Student: The target is an RNA methyltransferase from Sulfitobacter sp. SK011: MPIDEHLNRRIRDALAAHVGISEKKMMGGLCFFLNGNMLCGARRHQDGIGRFMFRVGKANQATALRDPDAQEVVHGTRKLGGFVRVDAHDCDESALRRWLHLCLDHAAALPAKT

The starting binder is a nanobody, numbered sequentially along its chain: QVQLVESGGGLVQPGGSLRLSCAASGFNFSRLFMNWYRQVPGQGLEWVTSISSKGTEEYADSVKGRFTVSRDNPKSTVSLQMNSLKPEDTGVYYCMAVRLRPRLTKHWGQGTQVTVSS

Structure prediction before any mutation:
């Protein structure tokens, strides 16, 4: 599965000031964690479109989906609750930081994982 | 229906340059998400670069800094300027368009051969 290092660098740069960030290859790309809790991930899809996936949490999902750039995450016919997907070409640096802020707030409220 | 025709391939020495072109017809080109892919015989298809309908450019790490993608919406063309070519850039280069609405569809050209060799 192709890991897109350009997209990963955008996330790394936006998270550079945060302590407790780790990375793991999964779900066909690279995922980022705060104290063991998933934050977000990125990959280049087969249509050539790079996409971010953000863990906003189920409580925030309806509000997050009001953004016209946010899409539901679907695997086959099943929706993945608590996540949104955003096309990277529609997600500039300020938008990326706004999405990451929401992910960080959600993950920070969770118990740390080892 | 979208039709794509690539041109500009050829034989070039290492360090040389080529400019590929892709002429599109059959749809409103300005709304298409445009890709370049390449295939080396015996290997899988590799994404090279994209340019969105709004002009946002993205590049694979292997070509960043050497290749430049551009689009000319009035002429319905996308171009790939390839500089500092290396033997590992050898392959068949495909233009690929994505139409996002009403539903996502992918449209491929037939490809143009690029050979980088002394």
């Amino acid at each position: 599965m192709p890991i897109d290092e350009h997209l990963n660098r955008r996330i790394r740069d936006a998270l550079a000031a945060h302590v407790g960030i780790s990375e793991k290859k999964m779900m066909g790309g690279l995922c980022f964690f705060l104290n063991g809790n998933m934050l977000c991930g990125a990959r280049r899809h087969q249509d050539g479109i790079g996409r971010f996936m953000f863990r906003v949490g189920k409580a925030n999902q309806a509000t997050a989906l009001r953004d016209p750039d946010a899409q539901e995450v679907v695997h086959g016919t099943r929706k993945l609750g608590g996540f949104v997907r955003v096309d990277a070409h529609d997600c500039d640096e300020s938008a990326l930081r706004r999405w990451l802020h929401l992910c960080l707030d959600h993950a920070a409220a969770l118990p740390a994982k080892t | 229906q979208v039709q794509l025709v690539e041109s500009g391939g050829g034989l070039v020495q290492p360090g040389g340059s080529l400019r590929l072109s892709c002429a599109a017809s059959g749809f409103n080109f300005s709304r298409l998400f445009m890709n370049w892919y390449r295939q080396v015989p015996g290997q899988g298809l590799e994404w090279v670069t994209s340019i969105s309908s709004k002009g946002t450019e993205e590049y694979a790490d292997s070509v960043k800094g050497r290749f430049t993608v551009s689009r000319d919406n009035p002429k319905s063309t996308v171009s790939l300027q390839m500089n500092s070519l290396k033997p590992e850039d050898t392959g068949v280069y495909y233009c690929m368009a994505v139409r996002l609405r009403p539903r996502l569809t992918k449209h491929w050209g037939q490809g143009t051969q690029v050979t980088v060799s002394s």

All structures and effects on binding discussed here are computed predictions, with no laboratory measurement behind them.

What happens in the first trial, Glu58→Asp in the binder's CDR2?

Tutor: It is predicted to be severely damaging. Glu58 forms a salt bridge with the target's Arg44, whereas the Asp variant has no reliable pose. Aspartate keeps the charge but is one carbon shorter, so reach probably matters. The starting design remains the incumbent, the best so far and the basis for the next trial.

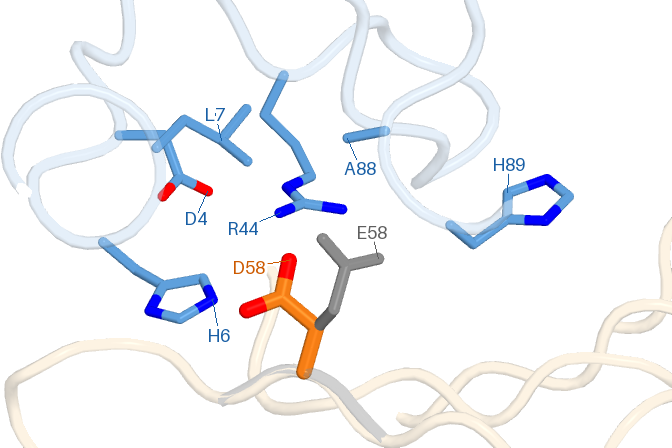
Glu58→Asp overlaid on the incumbent's pose, with the old side chain gray, the new one orange, and target residues including Arg44 and His89 blue. These views use one predicted model apiece and draw its polar contacts as dashes; only those that persist from model to model count as bonds in the text.

Student: What about Thr56→Val/Lys106→Met, in CDR2 and CDR3?

Tutor: The pair ranks higher and becomes the incumbent. Before and after, position 56 rests against the target's His89 and position 106 against its Asp47. Valine replaces a hydroxyl with a methyl, and methionine offers a long chain without a charge. Less polar surfaces may suit these contacts, but neither mutation can be credited separately.

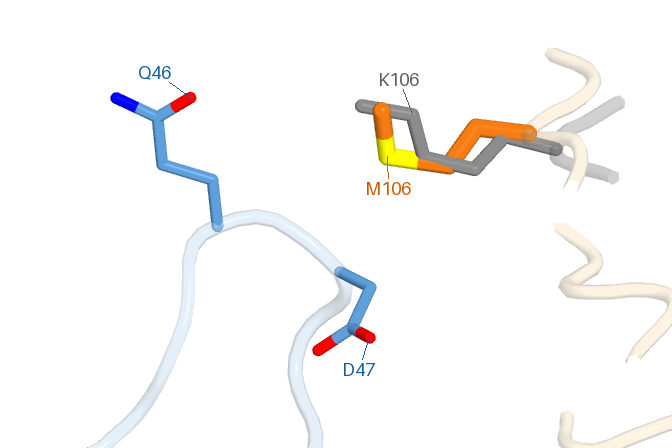
Lys106→Met beside the target's Gln46 and Asp47.

Student: And Ser52→Asn/Glu58→Tyr, both in CDR2?

Tutor: The calculation strongly disfavors them. In the incumbent, Ser52 lies against the target's His89 and Glu58 pairs with its Arg44; the variant cannot be placed with confidence. Tyrosine gives up the negative charge and asparagine needs more room than serine, so either could be responsible.

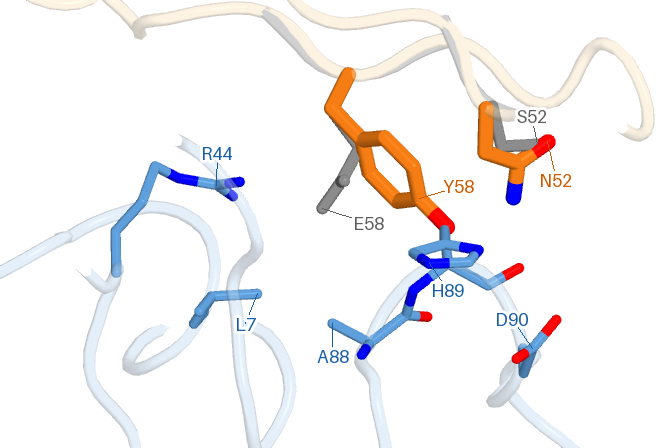
Ser52→Asn/Glu58→Tyr overlaid near the target's Arg44, His89 and Asp90.

Student: How does Phe33→His/Met106→Lys fare?

Tutor: It ranks far lower. Phe33, in CDR1, covers the target's Gly48, Ile49 and His89, and Met106 meets its Asp47, but the variant has no dependable pose. Lys106 is compatible with a pose in the starting design, so suspicion falls on the smaller, more polar histidine ring, although this trial doesn't isolate it.

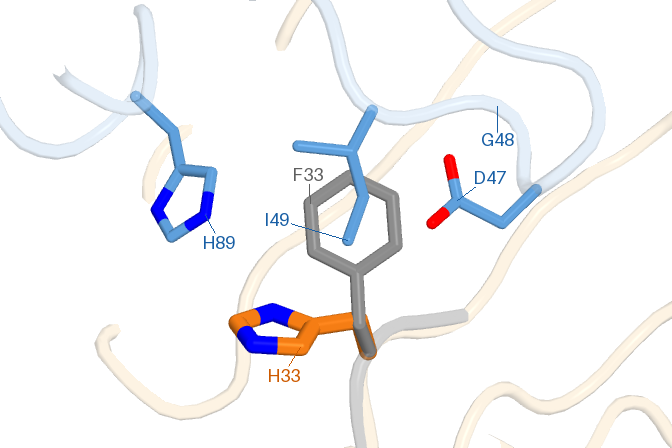
Phe33→His superimposed beside the target's Gly48, Ile49 and His89.

Student: What does Phe33→Val do alone?

Tutor: The modelled interface deteriorates sharply, leaving no convincing arrangement of the two proteins. Valine is hydrophobic, but probably too short to span the target's Gly48, Ile49 and His89 as the phenyl ring does.

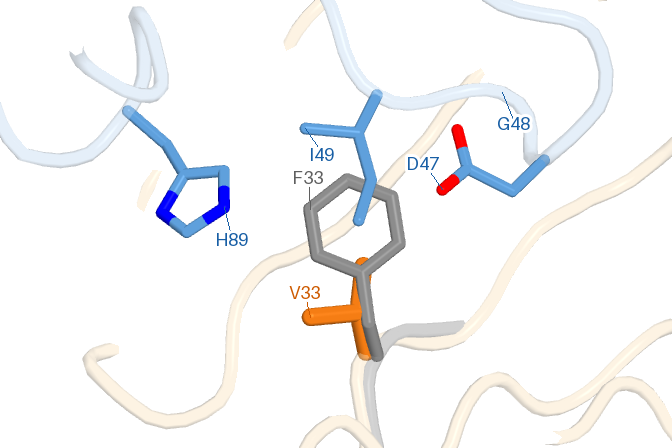
Phe33→Val with the target's Gly48, Ile49 and His89.

Student: Next is Leu100→Lys, in CDR3.

Tutor: The modelled interface improves. Leucine only grazes the target's Ile49, while lysine makes a salt bridge to its Asp87 and a hydrogen bond to its His89. A long chain with a charged tip seems to reach polar partners that leucine cannot use. Lys100 joins Val56 and Met106 in the new incumbent.

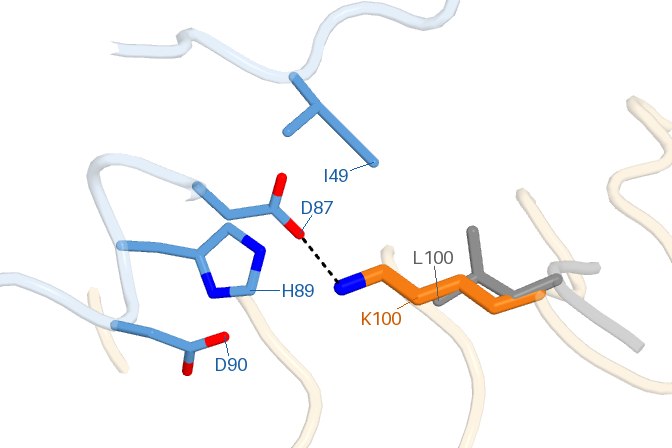
Leu100→Lys among the target's Ile49, Asp87 and His89.

Student: What about Asn35→Lys/Val98→Lys, in CDR1 and CDR3?

Tutor: That is predicted to be highly damaging. Asn35 hydrogen-bonds to the backbone of the target's Asp47, and Val98 sits against the same residue. With both lysines, no trustworthy pose emerges. Positive charges near an aspartate sound attractive, but these long chains may crowd the site and disrupt the backbone bond.

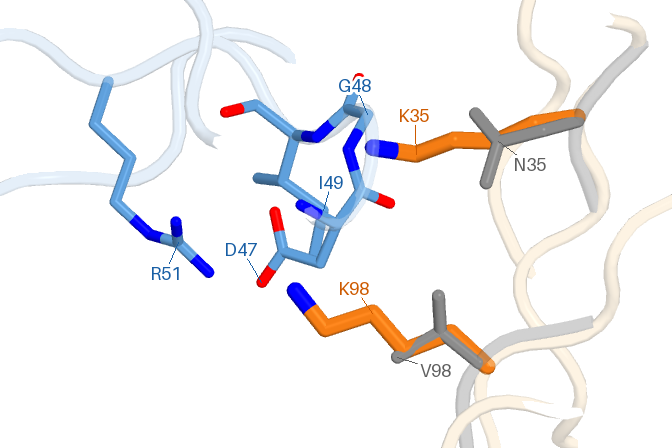
Asn35→Lys/Val98→Lys overlaid near the target's Asp47, Gly48 and Arg51.

Student: And Ser50→Asp/Met96→Trp, in CDR2 and CDR3?

Tutor: This variant ranks much lower. Ser50 lightly brushes the target's Arg44 and Gly48, and Met96 leans on its Asp47; after the mutations, the binder's placement is uncertain. Burying a new charge could be costly, as could replacing a flexible chain with a large, rigid ring.

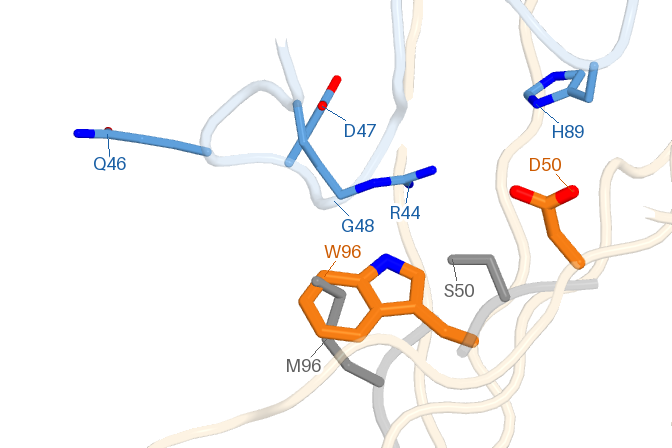
Ser50→Asp/Met96→Trp with the target's Arg44, Asp47 and Gly48.

Student: How does Asn35→Arg/Met106→His compare?

Tutor: It is heavily disfavored. Both original residues engage the target's Asp47, Asn35 by hydrogen-bonding to its backbone and Met106 by packing, and the variant finds no reliable fit. Another large loss involving position 35 suggests that a compact amide suits it, though His106 may contribute.

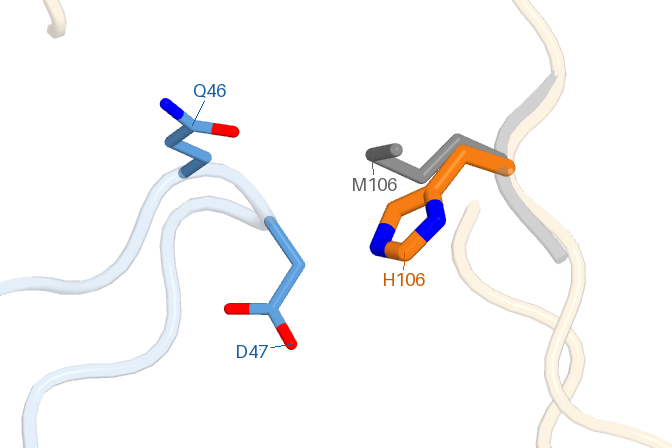
Met106→His superimposed beside the target's Gln46 and Asp47.

Student: What happens with Phe33→Tyr/Val56→Thr?

Tutor: It ranks lower. Tyrosine keeps the ring's contacts with the target's Gly48, Ile49 and His89 and even adds a hydrogen bond to the Gly48 backbone. Threonine still touches that histidine, as valine does. The contacts don't explain the decline, and either mutation could cause it.

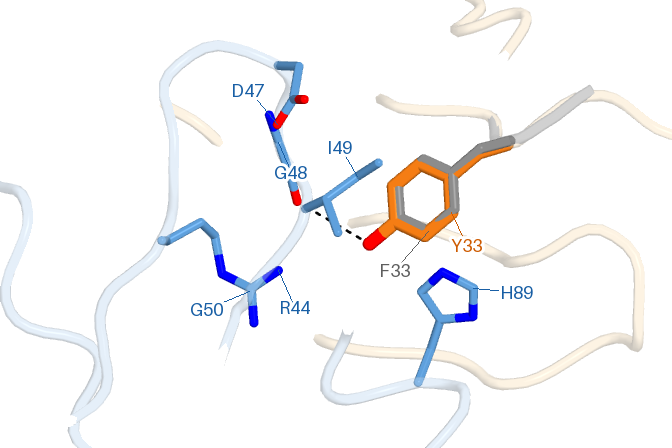
Phe33→Tyr next to the target's Gly48, Ile49 and His89.

Student: And Asn35→Asp/Tyr59→Trp?

Tutor: The modelled interface deteriorates badly, with no credible pose. Aspartate resembles asparagine in shape but cannot donate a side-chain hydrogen bond, and it brings a negative charge near the target's Asp47. The binder's Tyr59, in CDR2, has no consistent target contact, which makes Asp35 the likelier cause, although tryptophan could disturb the nanobody itself.

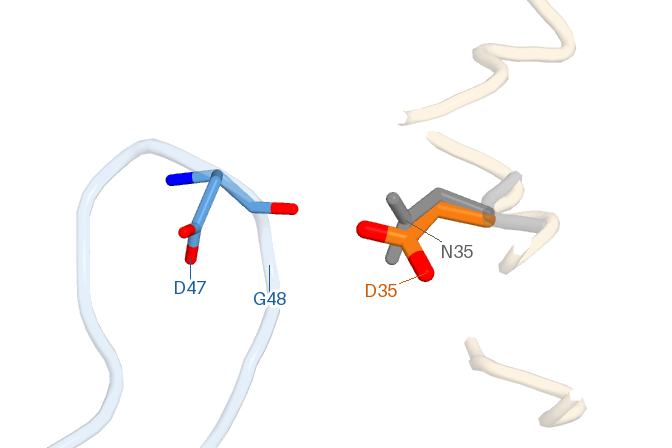
Asn35→Asp overlaid beside the target's Asp47 and Gly48.

Student: What is the prediction for Ser50→Arg?

Tutor: It ranks far below the incumbent. Serine only skims the target's Arg44 and Gly48, yet with arginine the binder cannot be confidently positioned. There may be little room here, and the target's Arg44 could repel the new charge. A residue with light contacts is not necessarily free to change.

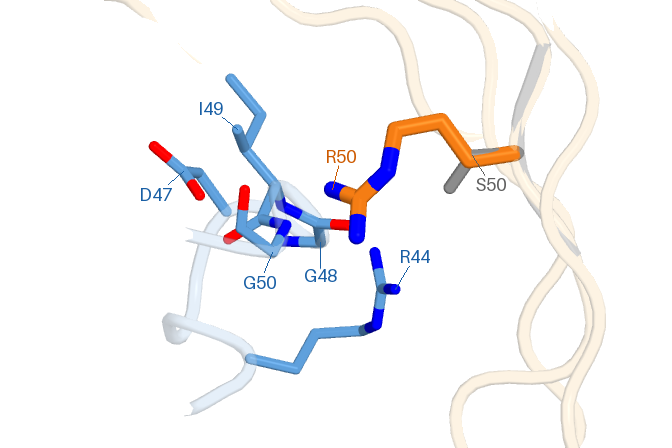
Ser50→Arg superimposed near the target's Arg44, Asp47 and Gly48.

Student: How about Ser52→Gly?

Tutor: The calculation strongly disfavors it. Serine sits against the target's His89, and the glycine variant has no well-defined pose. Removing the side chain may both sacrifice that contact and loosen CDR2.

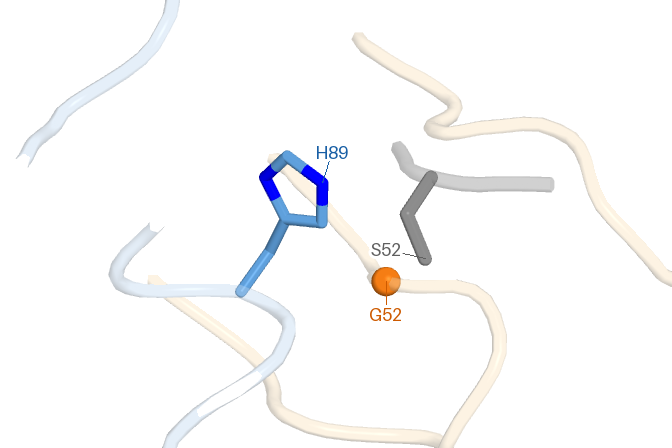
Ser52→Gly beside the target's His89.

Student: And Phe33→Leu?

Tutor: It is predicted to be damaging. Leucine still reaches the target's Ile49 and His89 but loses Gly48. The decline is milder than with valine, suggesting that a longer hydrophobic chain partly replaces the flat ring's coverage.

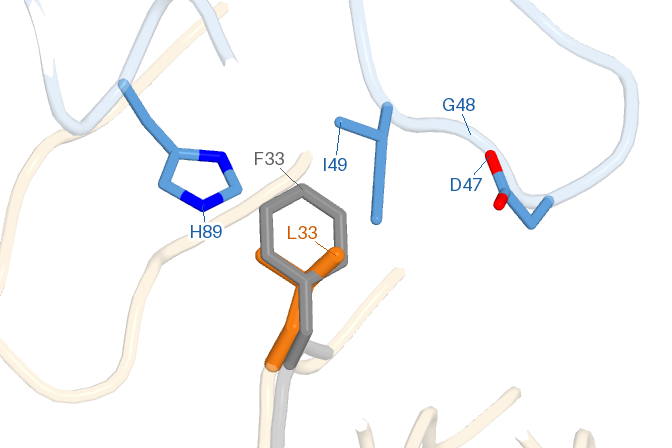
Phe33→Leu with the target's Gly48, Ile49 and His89.

Student: What does Lys100→Phe do?

Tutor: The modelled interface deteriorates. The salt bridge to the target's Asp87 and the hydrogen bond to its His89 give way to packing against its Ile49. The binder's Leu104 also loses contact with the target's Asp47, hinting that CDR3 shifts. Hydrophobic contact apparently doesn't compensate for the lost polar bonds.

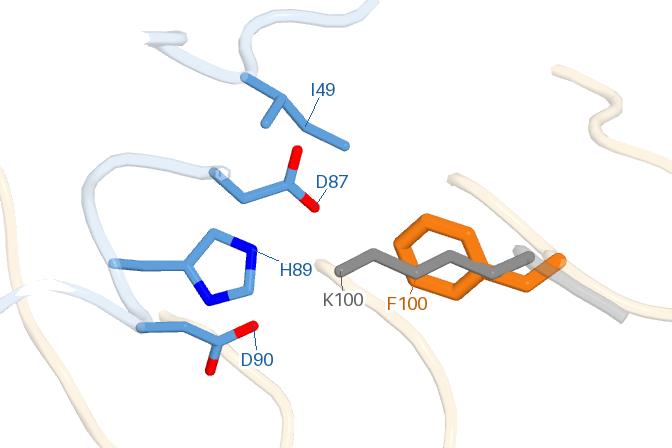
Lys100→Phe among the target's Ile49, Asp87 and His89.

Student: And Lys100→Glu?

Tutor: That ranks far lower. Both of lysine's bonds disappear, and a negative charge now sits close to the target's Asp87. Lysine outranks leucine and phenylalanine, while glutamate brings a large loss, so charge complementarity is the likely explanation here.

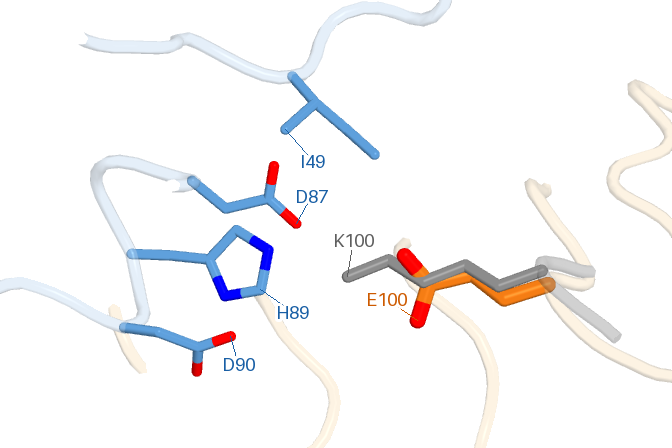
Lys100→Glu near the target's Asp87, His89 and Asp90.

Student: How does Phe33→Trp/Tyr59→Arg fare?

Tutor: It is strongly disfavored by the calculation. Phe33 spans the target's Gly48, Ile49 and His89, while the binder's Tyr59 has no lasting contact there; with both replaced, no reliable pose remains. Tryptophan's double ring may be too large for this patch, though an effect of Arg59 cannot be excluded.

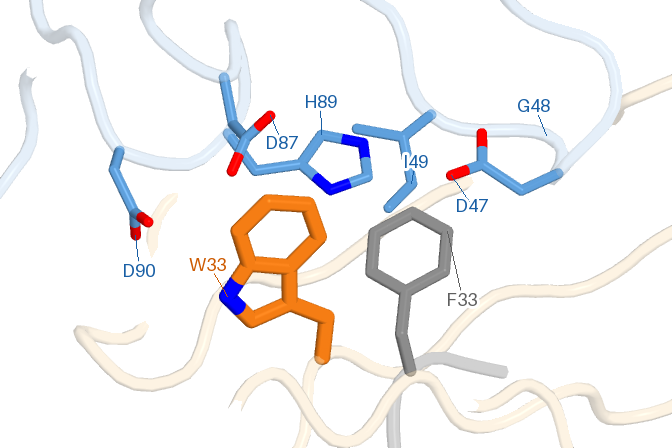
Phe33→Trp beside the target's Gly48, Ile49 and His89.

Student: What about Leu104→Ser, in CDR3?

Tutor: It is predicted to be tolerated, ranking about level with the incumbent, which stays. Leucine lies against the target's Asp47 and serine scarcely reaches it, so this contact seems to contribute little.

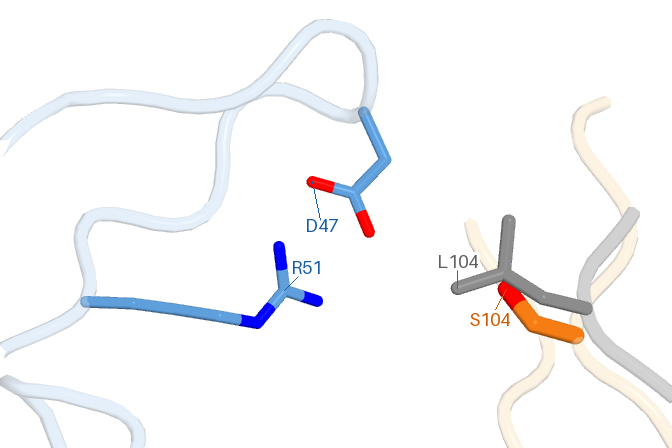
Leu104→Ser near the target's Asp47 and Arg51.

Student: Which design ranks highest overall?

Tutor: The one carrying Thr56→Val/Leu100→Lys/Lys106→Met: QVQLVESGGGLVQPGGSLRLSCAASGFNFSRLFMNWYRQVPGQGLEWVTSISSKGVEEYADSVKGRFTVSRDNPKSTVSLQMNSLKPEDTGVYYCMAVRKRPRLTMHWGQGTQVTVSS

It ranks far above the starting design, and its interface is predicted with moderate confidence.

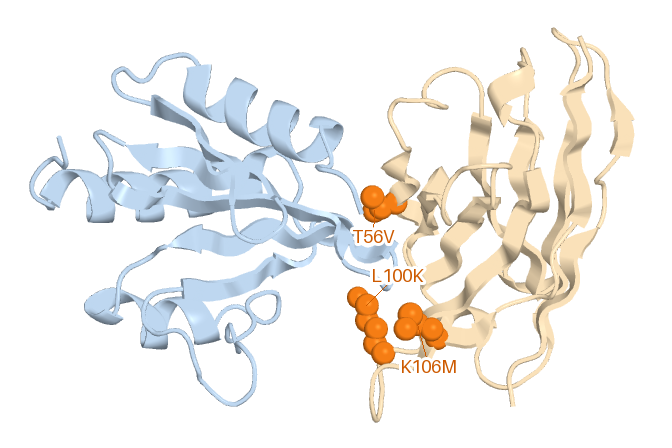
The whole final complex, with the target pale blue, the binder pale orange, and Val56, Lys100 and Met106 as orange spheres.

Student: What does this target want from a binder?

Tutor: The predictions favor a binder that surrounds the target's Asp47, Gly48 and Ile49 and also covers its His89. They favor two long, charged side chains: Glu58 for the target's Arg44, and Lys100 for its Asp87. At binder position 33, phenylalanine does best among the residues tried. Small, neutral side chains appear to suit the neighboring positions, with Asn35 bonding to the target's backbone and serines at 50 and 52.

Val56 and Met106 are favored as a pair. The binder's Met96 and Val98 add nonpolar packing against the target's Asp47, though neither is tested alone, while position 104 tolerates serine. The framework's Tyr37, Trp47 and Asp61 also make modelled contacts, but their importance is untested.

The predictions argue against shortening Glu58, removing or reversing the charge at 100, shrinking Phe33, deleting the side chain at 52, or bringing bulk or charge into positions 35 and 50.